The target was an acyloxyacyl hydrolase from Shewanella, or possibly one domain of it. The binding site lay mainly across a set of β-strands rich in aromatic and aliphatic side chains, bordered by loops carrying polar and charged groups.

Target sequence: MYRFITLLYFLFISAILHTANATDTSMPNNSIGLLYGEPTSNQNKTIYTYDIEYQNVFMRSDSKRFFLGAGATIGQISVDNERGERFSLYLTPGIKVGSFTFALIGGGVYLTKTVFGENELHTKDYGGHFQFKIGANAIFHATKHWTLGYQFEHMSNWNNYSHNPALNTHNIVVQYLF

The starting design was a 65-residue minibinder: SSKEENKQIRDGFKAIFDAVIAALKAEYEEAKGKKDAKKTKELVKEMEIVYDIESAVLDFLDANQ

Predicted structure:
């Protein structure tokens, strides 16, 4: 039923390990961030998302190259200026290469509002409150504390409801590490 | 999901994996230029891990179209 999430977790767990900040004797494990997203394709509606994110890296490989973290967001989805809140919780297995980190994202999303639009002819219906989230990011570490990056993200309910339009977004990511 | 949506998902993941490999290759070339044999061997192993993960992720996405 949820083969993708199970496989994603197995793959991410098997892929674990390392990062290090070459100029820092401490390795910041926490971040708070802002994400702004727009759809990857024309949706016939104006859609955008923004989120406040907290992440914690709780495992690193011995070489510090690979890492495993967890993240949570609070934010909004807007569809033609109709807003709903969304919350997410996910795992982020990743790799540090020089001044960049790259990570996969897999987890769950809760939407407070699932149907957008004034009538049935012009609605966007995400089907239900619970969604799944997968994605990947590339993050540039401009300083030991500040990052700027890109995140691709796919939200879908995996057809567990009667409607599943899904949402693919490009996101700009800014983080403060501490 | 539609074939177009599945392509967008696959392309999104592949772009990130391509960036990872490109960054690792740059480190490999730097280490090779410095004749750091230990680091070049480590980087080859790390790139193999990333390729294996990429293959598994893309195969999973293809199987769930």
């Amino acid at each position: 039923m949820y083969r993708f999430i199970t496989l994603l977790y197995f793959l991410f767990i098997s892929a674990i390990l390392h990062t290090a900040n070459a100029t820092d004797t401490s390795m910041p494990n926490n971040s708070i961030g802002l994400l702004y997203g727009e759809p990857t394709s024309n949706q016939n509606k104006t859609i955008y998302t923004y989120d406040i994110e907290y992440q914690n890296v709780f495992m690193r490989s011995d070489s510090k190259r690979f890492f495993l973290g967890a993240g949570a967001t609070i934010g909004q989805i807007s569809v033609d200026n109709e807003r709903g809140e969304r919350f997410s919780l996910y795992l982020t297995p990743g790799i540090k290469v020089g001044s960049f980190t790259f990570a996969l994202i897999g987890g769950g999303v809760y939407l407070t509002k699932t149907v957008f639009g004034e009538n049935e002819l012009h609605t966007k219906d995400y089907g239900g409150h619970f969604q799944f989230k997968i994605g990947a990011n590339a993050i540039f570490h401009a300083t030991k504390h500040w990052t700027l990056g890109y995140q691709f993200e796919h939200m879908s309910n995996w057809n567990n409801y009667s409607h599943n339009p899904a949402l693919n977004t490009h996101n700009i990511v800014v983080q403060y590490l501490f | 999901s539609s074939k177009e949506e599945n392509k967008q998902i696959r392309d999104g993941f592949k772009a990130i994996f391509d960036a990872v490999i490109a960054a690792l290759k740059a480190e490999y070339e730097e280490a090779k230029g410095k004749k750091d044999a230990k680091k070049t061997k480590e980087l080859v192993k790390e790139m193999e891990i990333v390729y294996d993960i990429e293959s598994a992720v893309l195969d999973f996405l293809d199987a769930n179209q």

All structures and outcomes described here came from computational prediction, and no affinity was measured. In the starting model, the binder's first helix ran across the strands, from target T40 and N168 at one end to target R65 and V97 at the other, while its second helix reached target R65, F66 and W158. Each mutation was made on the best design so far, called the reference, and compared with it.

The first design carried A23F, at a first-helix alanine that rested against target V97. Given this mutation, predicted binding dropped. The phenylalanine reached target V97, F100 and F102, but binder L24 lost target I95, and binder E27 lost its contacts with target V97 and G98. The ring may have been too bulky to fit without disturbing its neighbours.

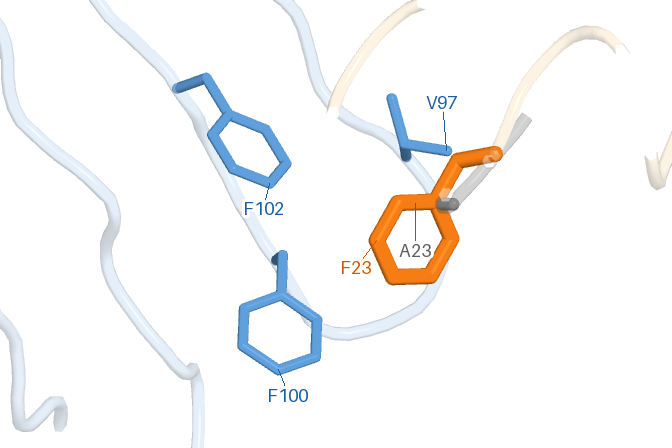
A23F beside target V97, F100 and F102, with the old side chain in gray, the new one in orange and target residues in blue. Throughout, dashed lines are the polar contacts of just the one model drawn; the text follows the consensus of the predictions, so the two can differ.

I53V shortened a second-helix residue that only grazed target L104. The modelled consequence was improved binding, and this design became the reference. The valine touched L104 just as lightly, so the contacts did not explain the gain.

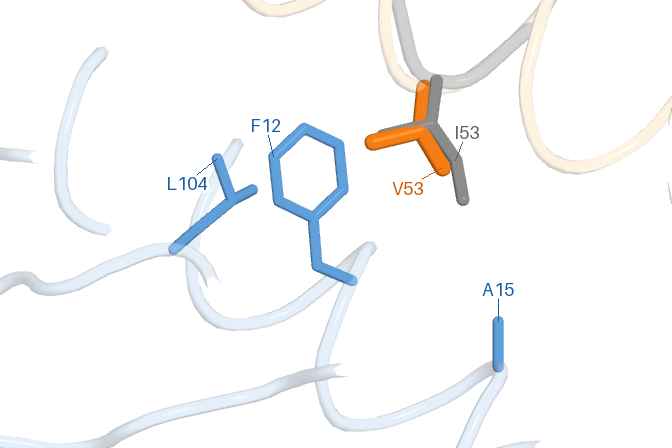
I53V with target F12, A15 and L104.

Q8E placed a charge near the start of the first helix, where glutamine formed hydrogen bonds to target T40 and N168. The variant was predicted to be a better binder than the reference and was carried forward. Glutamate kept those bonds and added one to target S41, while binder I16 gained contact with target Y150. A carboxylate, being a strong hydrogen-bond acceptor, probably suited this cluster of polar residues.

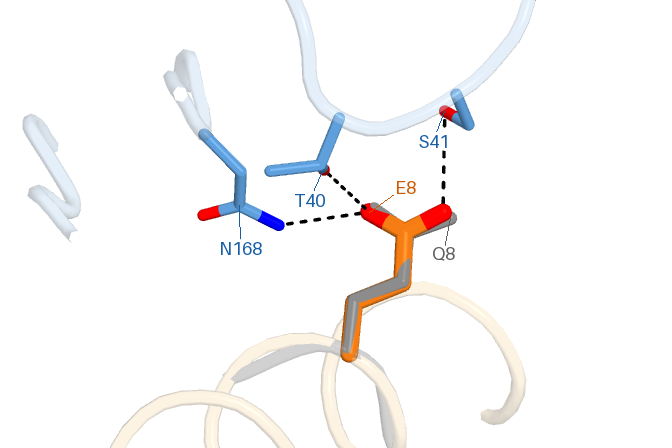
Q8E with target T40, S41 and N168, the old binder superimposed on the new pose.

E27A removed a first-helix glutamate that formed a salt bridge with target R65, lay against V97 and hydrogen-bonded to the backbone of G98. The binder ended up with far worse predicted binding. It could not be placed reliably on the target, so no new contacts could be described. Alanine offers neither charge nor side-chain hydrogen bonding, which suggested that an anchor had been lost.

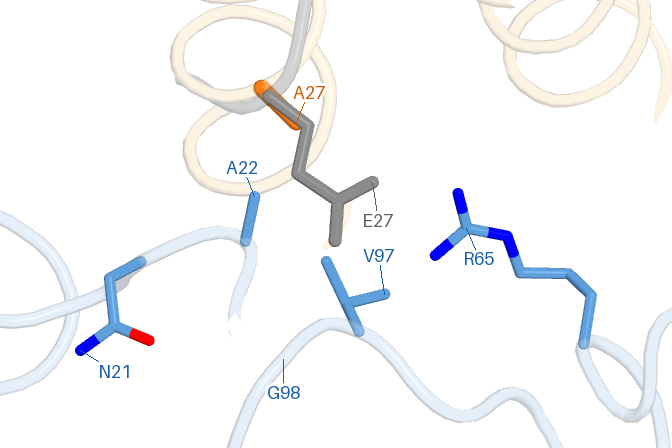
E27A overlaid on the earlier design's pose, with target residues including R65, V97 and G98.

F17G stripped the side chain from a mid-helix position in contact with target L104. Relative to the reference, it was predicted to be highly detrimental. Glycine made no lasting contact, and binder I16 and A23 lost target Y150 and F102, respectively. Both the missing hydrophobic surface and glycine's tendency to destabilize helices could have contributed.

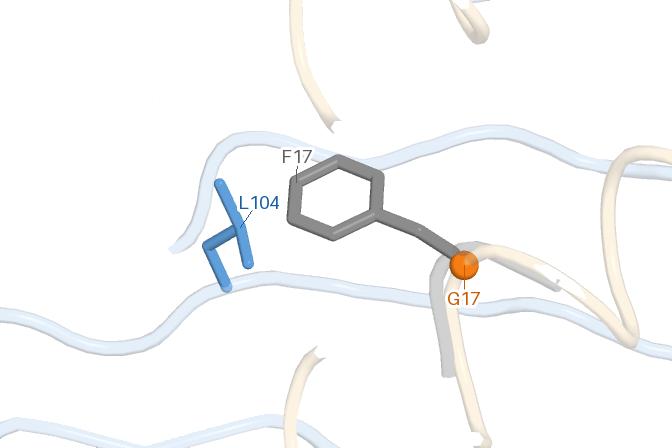
F17G beside target L104.

A23I introduced a branched side chain where the reference's alanine touched target V97 and F102. With this mutation, computed binding fell sharply. Isoleucine retained both partners, but binder I16 lost target Y150, and binder E27 again lost target V97 and G98. Like phenylalanine, it may have crowded the site, with its branch near the backbone especially awkward in a closely seated helix.

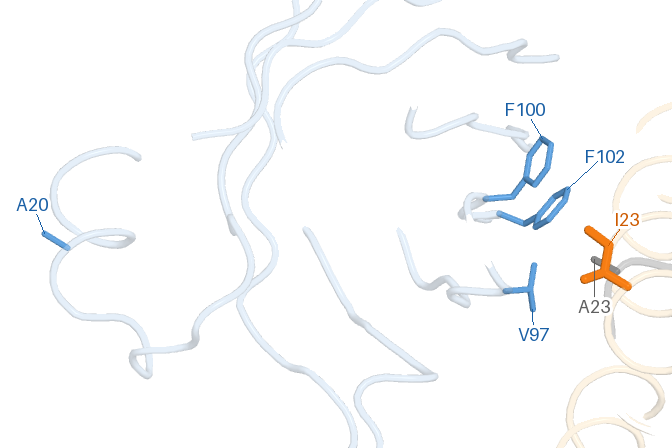
A23I with target A20, V97, F100 and F102.

E27Y put an aromatic residue in place of the glutamate that engaged target R65, V97 and G98. The predicted result was much weaker binding. No dependable bound arrangement emerged. Tyrosine can both pack and form hydrogen bonds, but these abilities apparently did not substitute for a carboxylate facing the arginine.

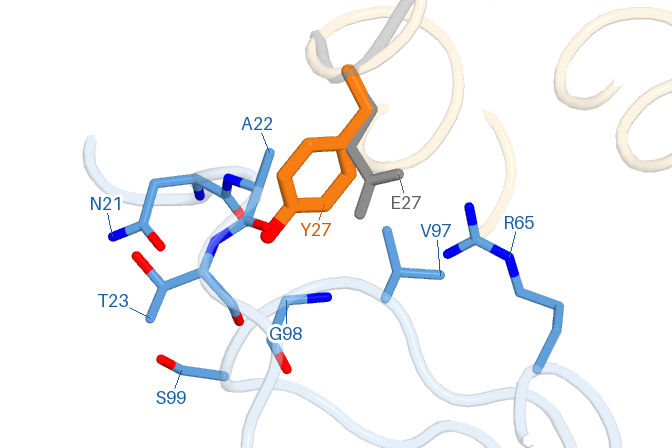
E27Y overlaid on the earlier design's pose, with target residues including R65, V97, G98 and S99.

I16G removed a first-helix isoleucine nestled among target F102, A136, N137 and Y150. The variant was modelled as a far worse binder than the reference. Glycine held no steady contact, binder E8 lost its hydrogen bonds to target S41 and N168, and binder F13 lost target I134, although binder E5 gained a bond to S41. Emptying this central position probably loosened the seating of the helix as well as the local packing.

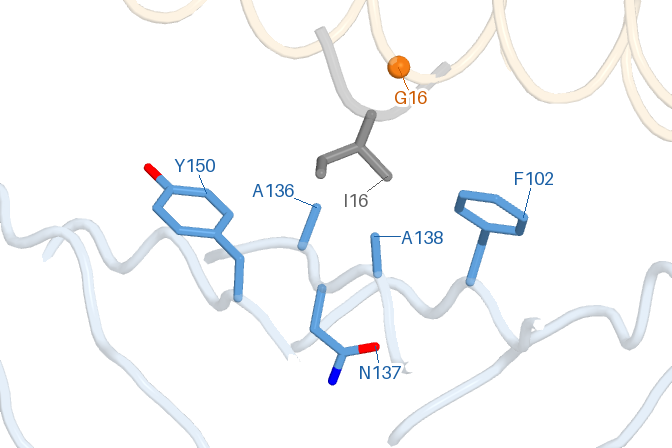
I16G with target F102, A136, N137, A138 and Y150.

A23G deleted the methyl group that met target V97 and F102. The binder was predicted to bind about as well as before, and the reference was kept. Glycine only brushed V97, and binder L24 gained target R65. Binder I16 and E27 lost the same contacts as with A23I, so those losses alone could not account for the earlier penalty. Position 23 seemed to tolerate less volume more readily than more.

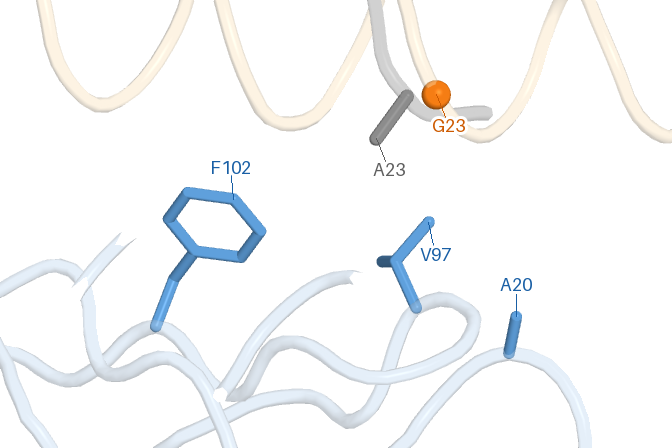
A23G with target A20, V97 and F102.

N64S changed a residue near the end of the second helix that had no persistent contact with the target. It was predicted to be neutral for binding and was not adopted. Serine likewise found no partner, consistent with an exchange of small polar residues outside the interface.

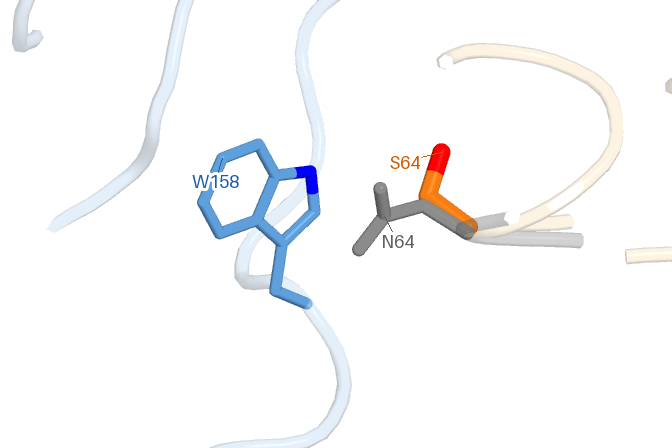
N64S with target W158.

L24K brought a positive charge to a first-helix position packed against target I95 and V97. Expected binding dropped steeply. The model gave no trustworthy placement for the variant. A plausible cause was the cost of burying a charge on a hydrophobic patch, perhaps compounded by repulsion from nearby target R65.

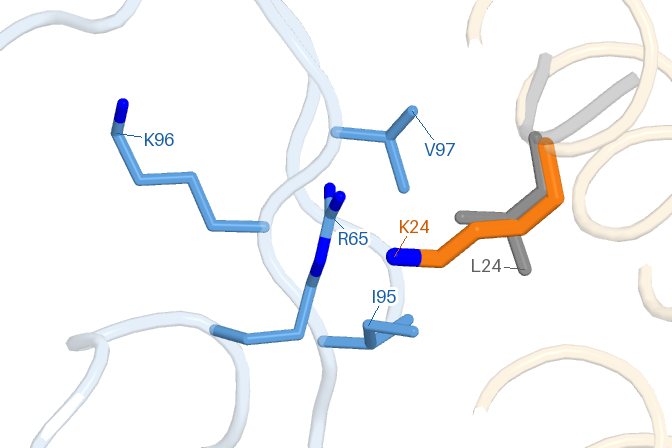
L24K overlaid on the earlier design's pose, with target R65, I95, K96 and V97.

E27S substituted a small hydroxyl side chain for the glutamate contacting target R65, V97 and G98. In the prediction, binding worsened greatly, and the bound position was again uncertain. Small nonpolar, aromatic and small polar replacements had thus fared alike, suggesting that glutamate's charge, and perhaps its reach, mattered here.

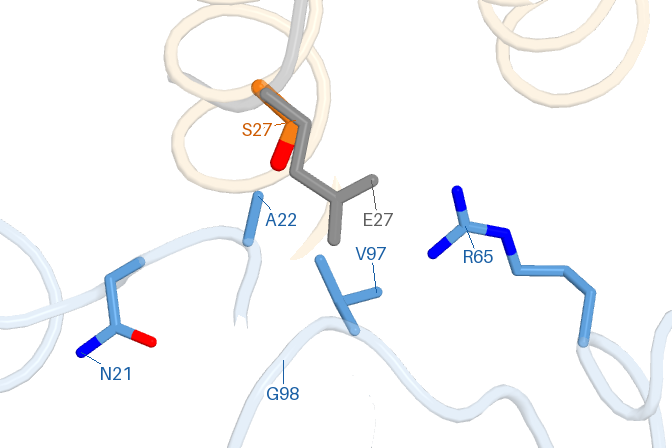
E27S overlaid on the earlier design's pose, with target N21, A22, R65, V97 and G98.

F13N exchanged a ring for a short amide at a first-helix position covering target L104, I134, G135, A136 and F152. This variant was computed to be a much poorer binder than the reference. Asparagine lost I134 and only skimmed the others. The small target residues G135 and A136 probably left a hollow between larger hydrophobic neighbours, which phenylalanine could fill and asparagine could not.

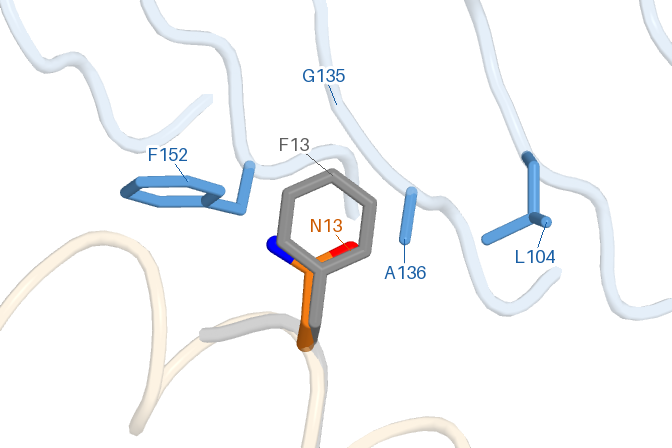
F13N with target L104, G135, A136 and F152, the old binder superimposed on the new pose.

E42Y altered a second-helix glutamate in marginal contact with target S63. The binder ended up binding far worse in the model. Tyrosine made the same glancing contact, leaving the loss unexplained. A position with little visible role at the interface was therefore not necessarily free to change.

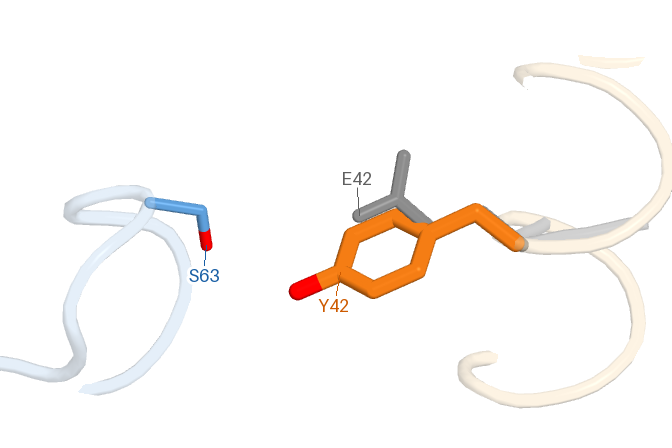
E42Y with target S63, the old binder superimposed on the new pose.

G12A added a methyl group to a first-helix glycine that scarcely reached target F152. It was predicted to benefit binding, and it joined I53V and Q8E in the reference. Alanine now packed against F152, although binder A23 lost target F102. The methyl likely filled a small gap beside the ring, and alanine's greater helix propensity may also have helped.

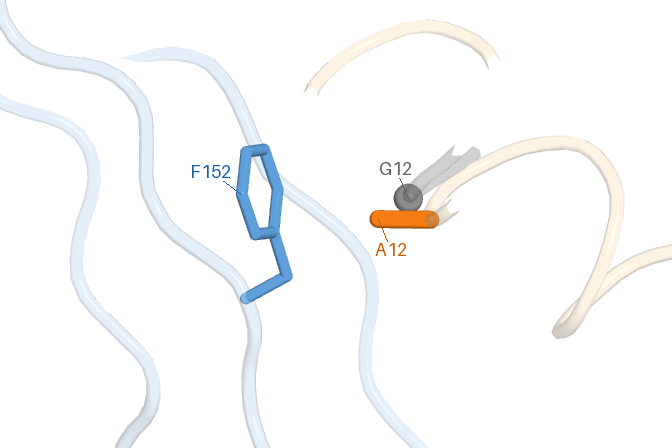
G12A beside target F152.

E46D shortened a second-helix acid that lay against target R65 and F66 and formed a salt bridge with the arginine. Predicted binding stayed level, and the reference was unchanged. Aspartate preserved both the packing and the salt bridge, suggesting that either acid was long enough here.

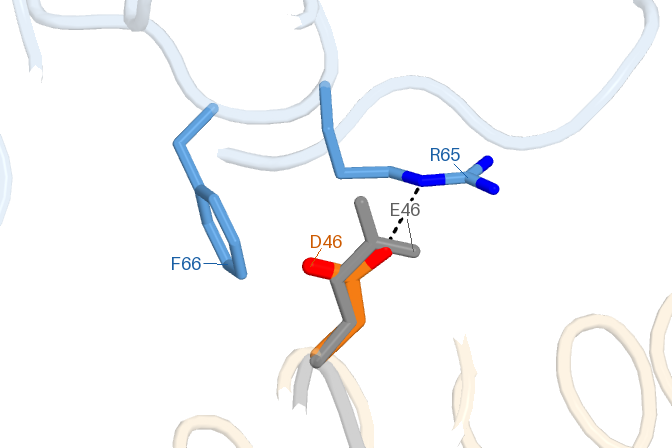
E46D with target R65 and F66, the old binder superimposed on the new pose.

V20A trimmed a first-helix valine touching target I95 and F102. Modelled binding held, and the mutation was not carried forward. Alanine kept F102 but lost I95, while binder A23 regained contact with F102. That small rearrangement may have offset the lost packing.

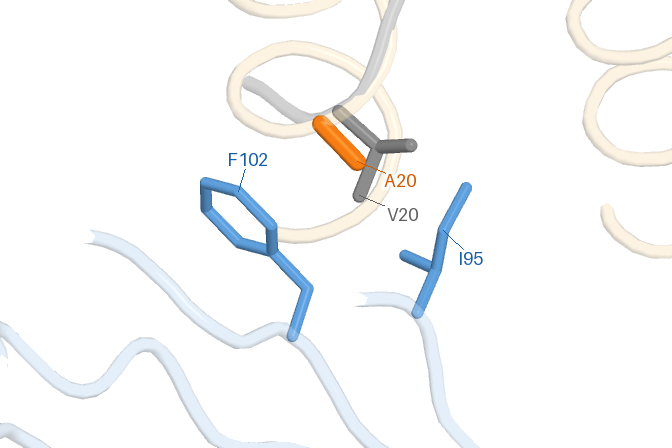
V20A with target I95 and F102.

A15T changed a first-helix alanine that had no stable partner on the target. The variant was predicted to be about as good a binder as the reference, which was retained. Threonine also remained clear of the target, probably explaining the tolerance, and a new hydrogen bond from binder E5 to target Q43 brought no evident advantage.

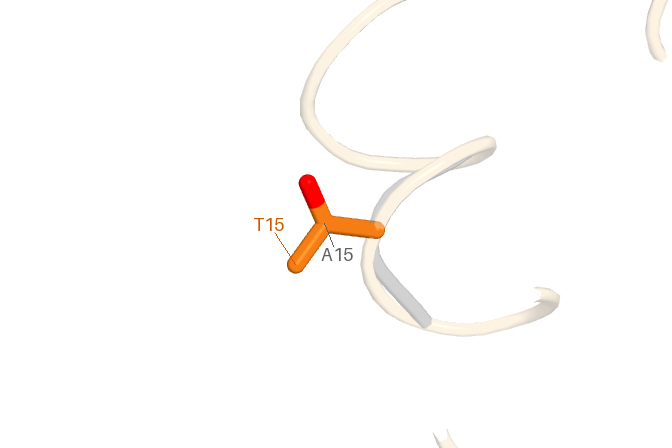
A15T with the old binder superimposed on the new pose and no target residue near enough to be drawn.

The best design overall was Q8E+G12A+I53V, which had a confidently modelled interface and was predicted to bind far better than the starting design.

Final sequence: SSKEENKEIRDAFKAIFDAVIAALKAEYEEAKGKKDAKKTKELVKEMEIVYDVESAVLDFLDANQ

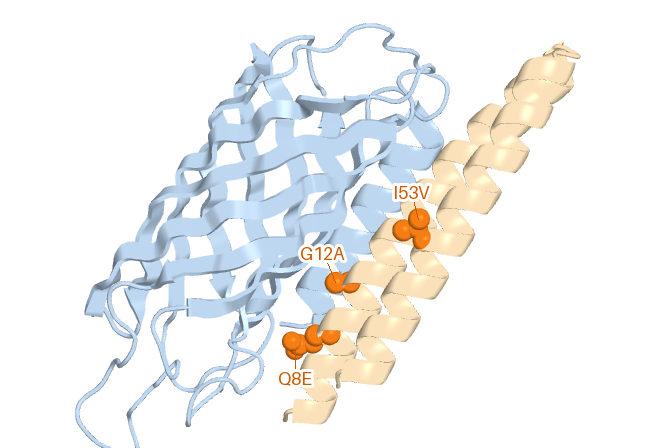
The whole final complex, with the target in pale blue, the binder in pale orange and the side chains changed by Q8E+G12A+I53V as orange spheres.

Taken together, the predictions favored a helix laying a hydrophobic face across the target's strands, with an acidic anchor at each end. Binder F13, I16, F17 and L24 carried that face, presenting large nonpolar side chains to the target surface running from F152 through L104 and F102 to I95 and V97. At one end, glutamate was preferred to glutamine at binder position 8, facing target T40, S41 and N168. At the other, binder E27 paired with target R65 and tolerated none of the replacements tried. The second helix met the same arginine through position 46, where either acid served.

Between the large side chains, the predictions favored or allowed small ones: alanine at binder position 12 against target F152, valine or alanine at 20, and alanine or glycine at 23. They also preferred valine to isoleucine at 53 and glutamate to tyrosine at 42, for reasons the contacts did not reveal. The changes they argued against were added bulk at 23, glycine at 16 or 17, a short polar residue at 13, a positive charge at 24, and loss of the glutamate at 27.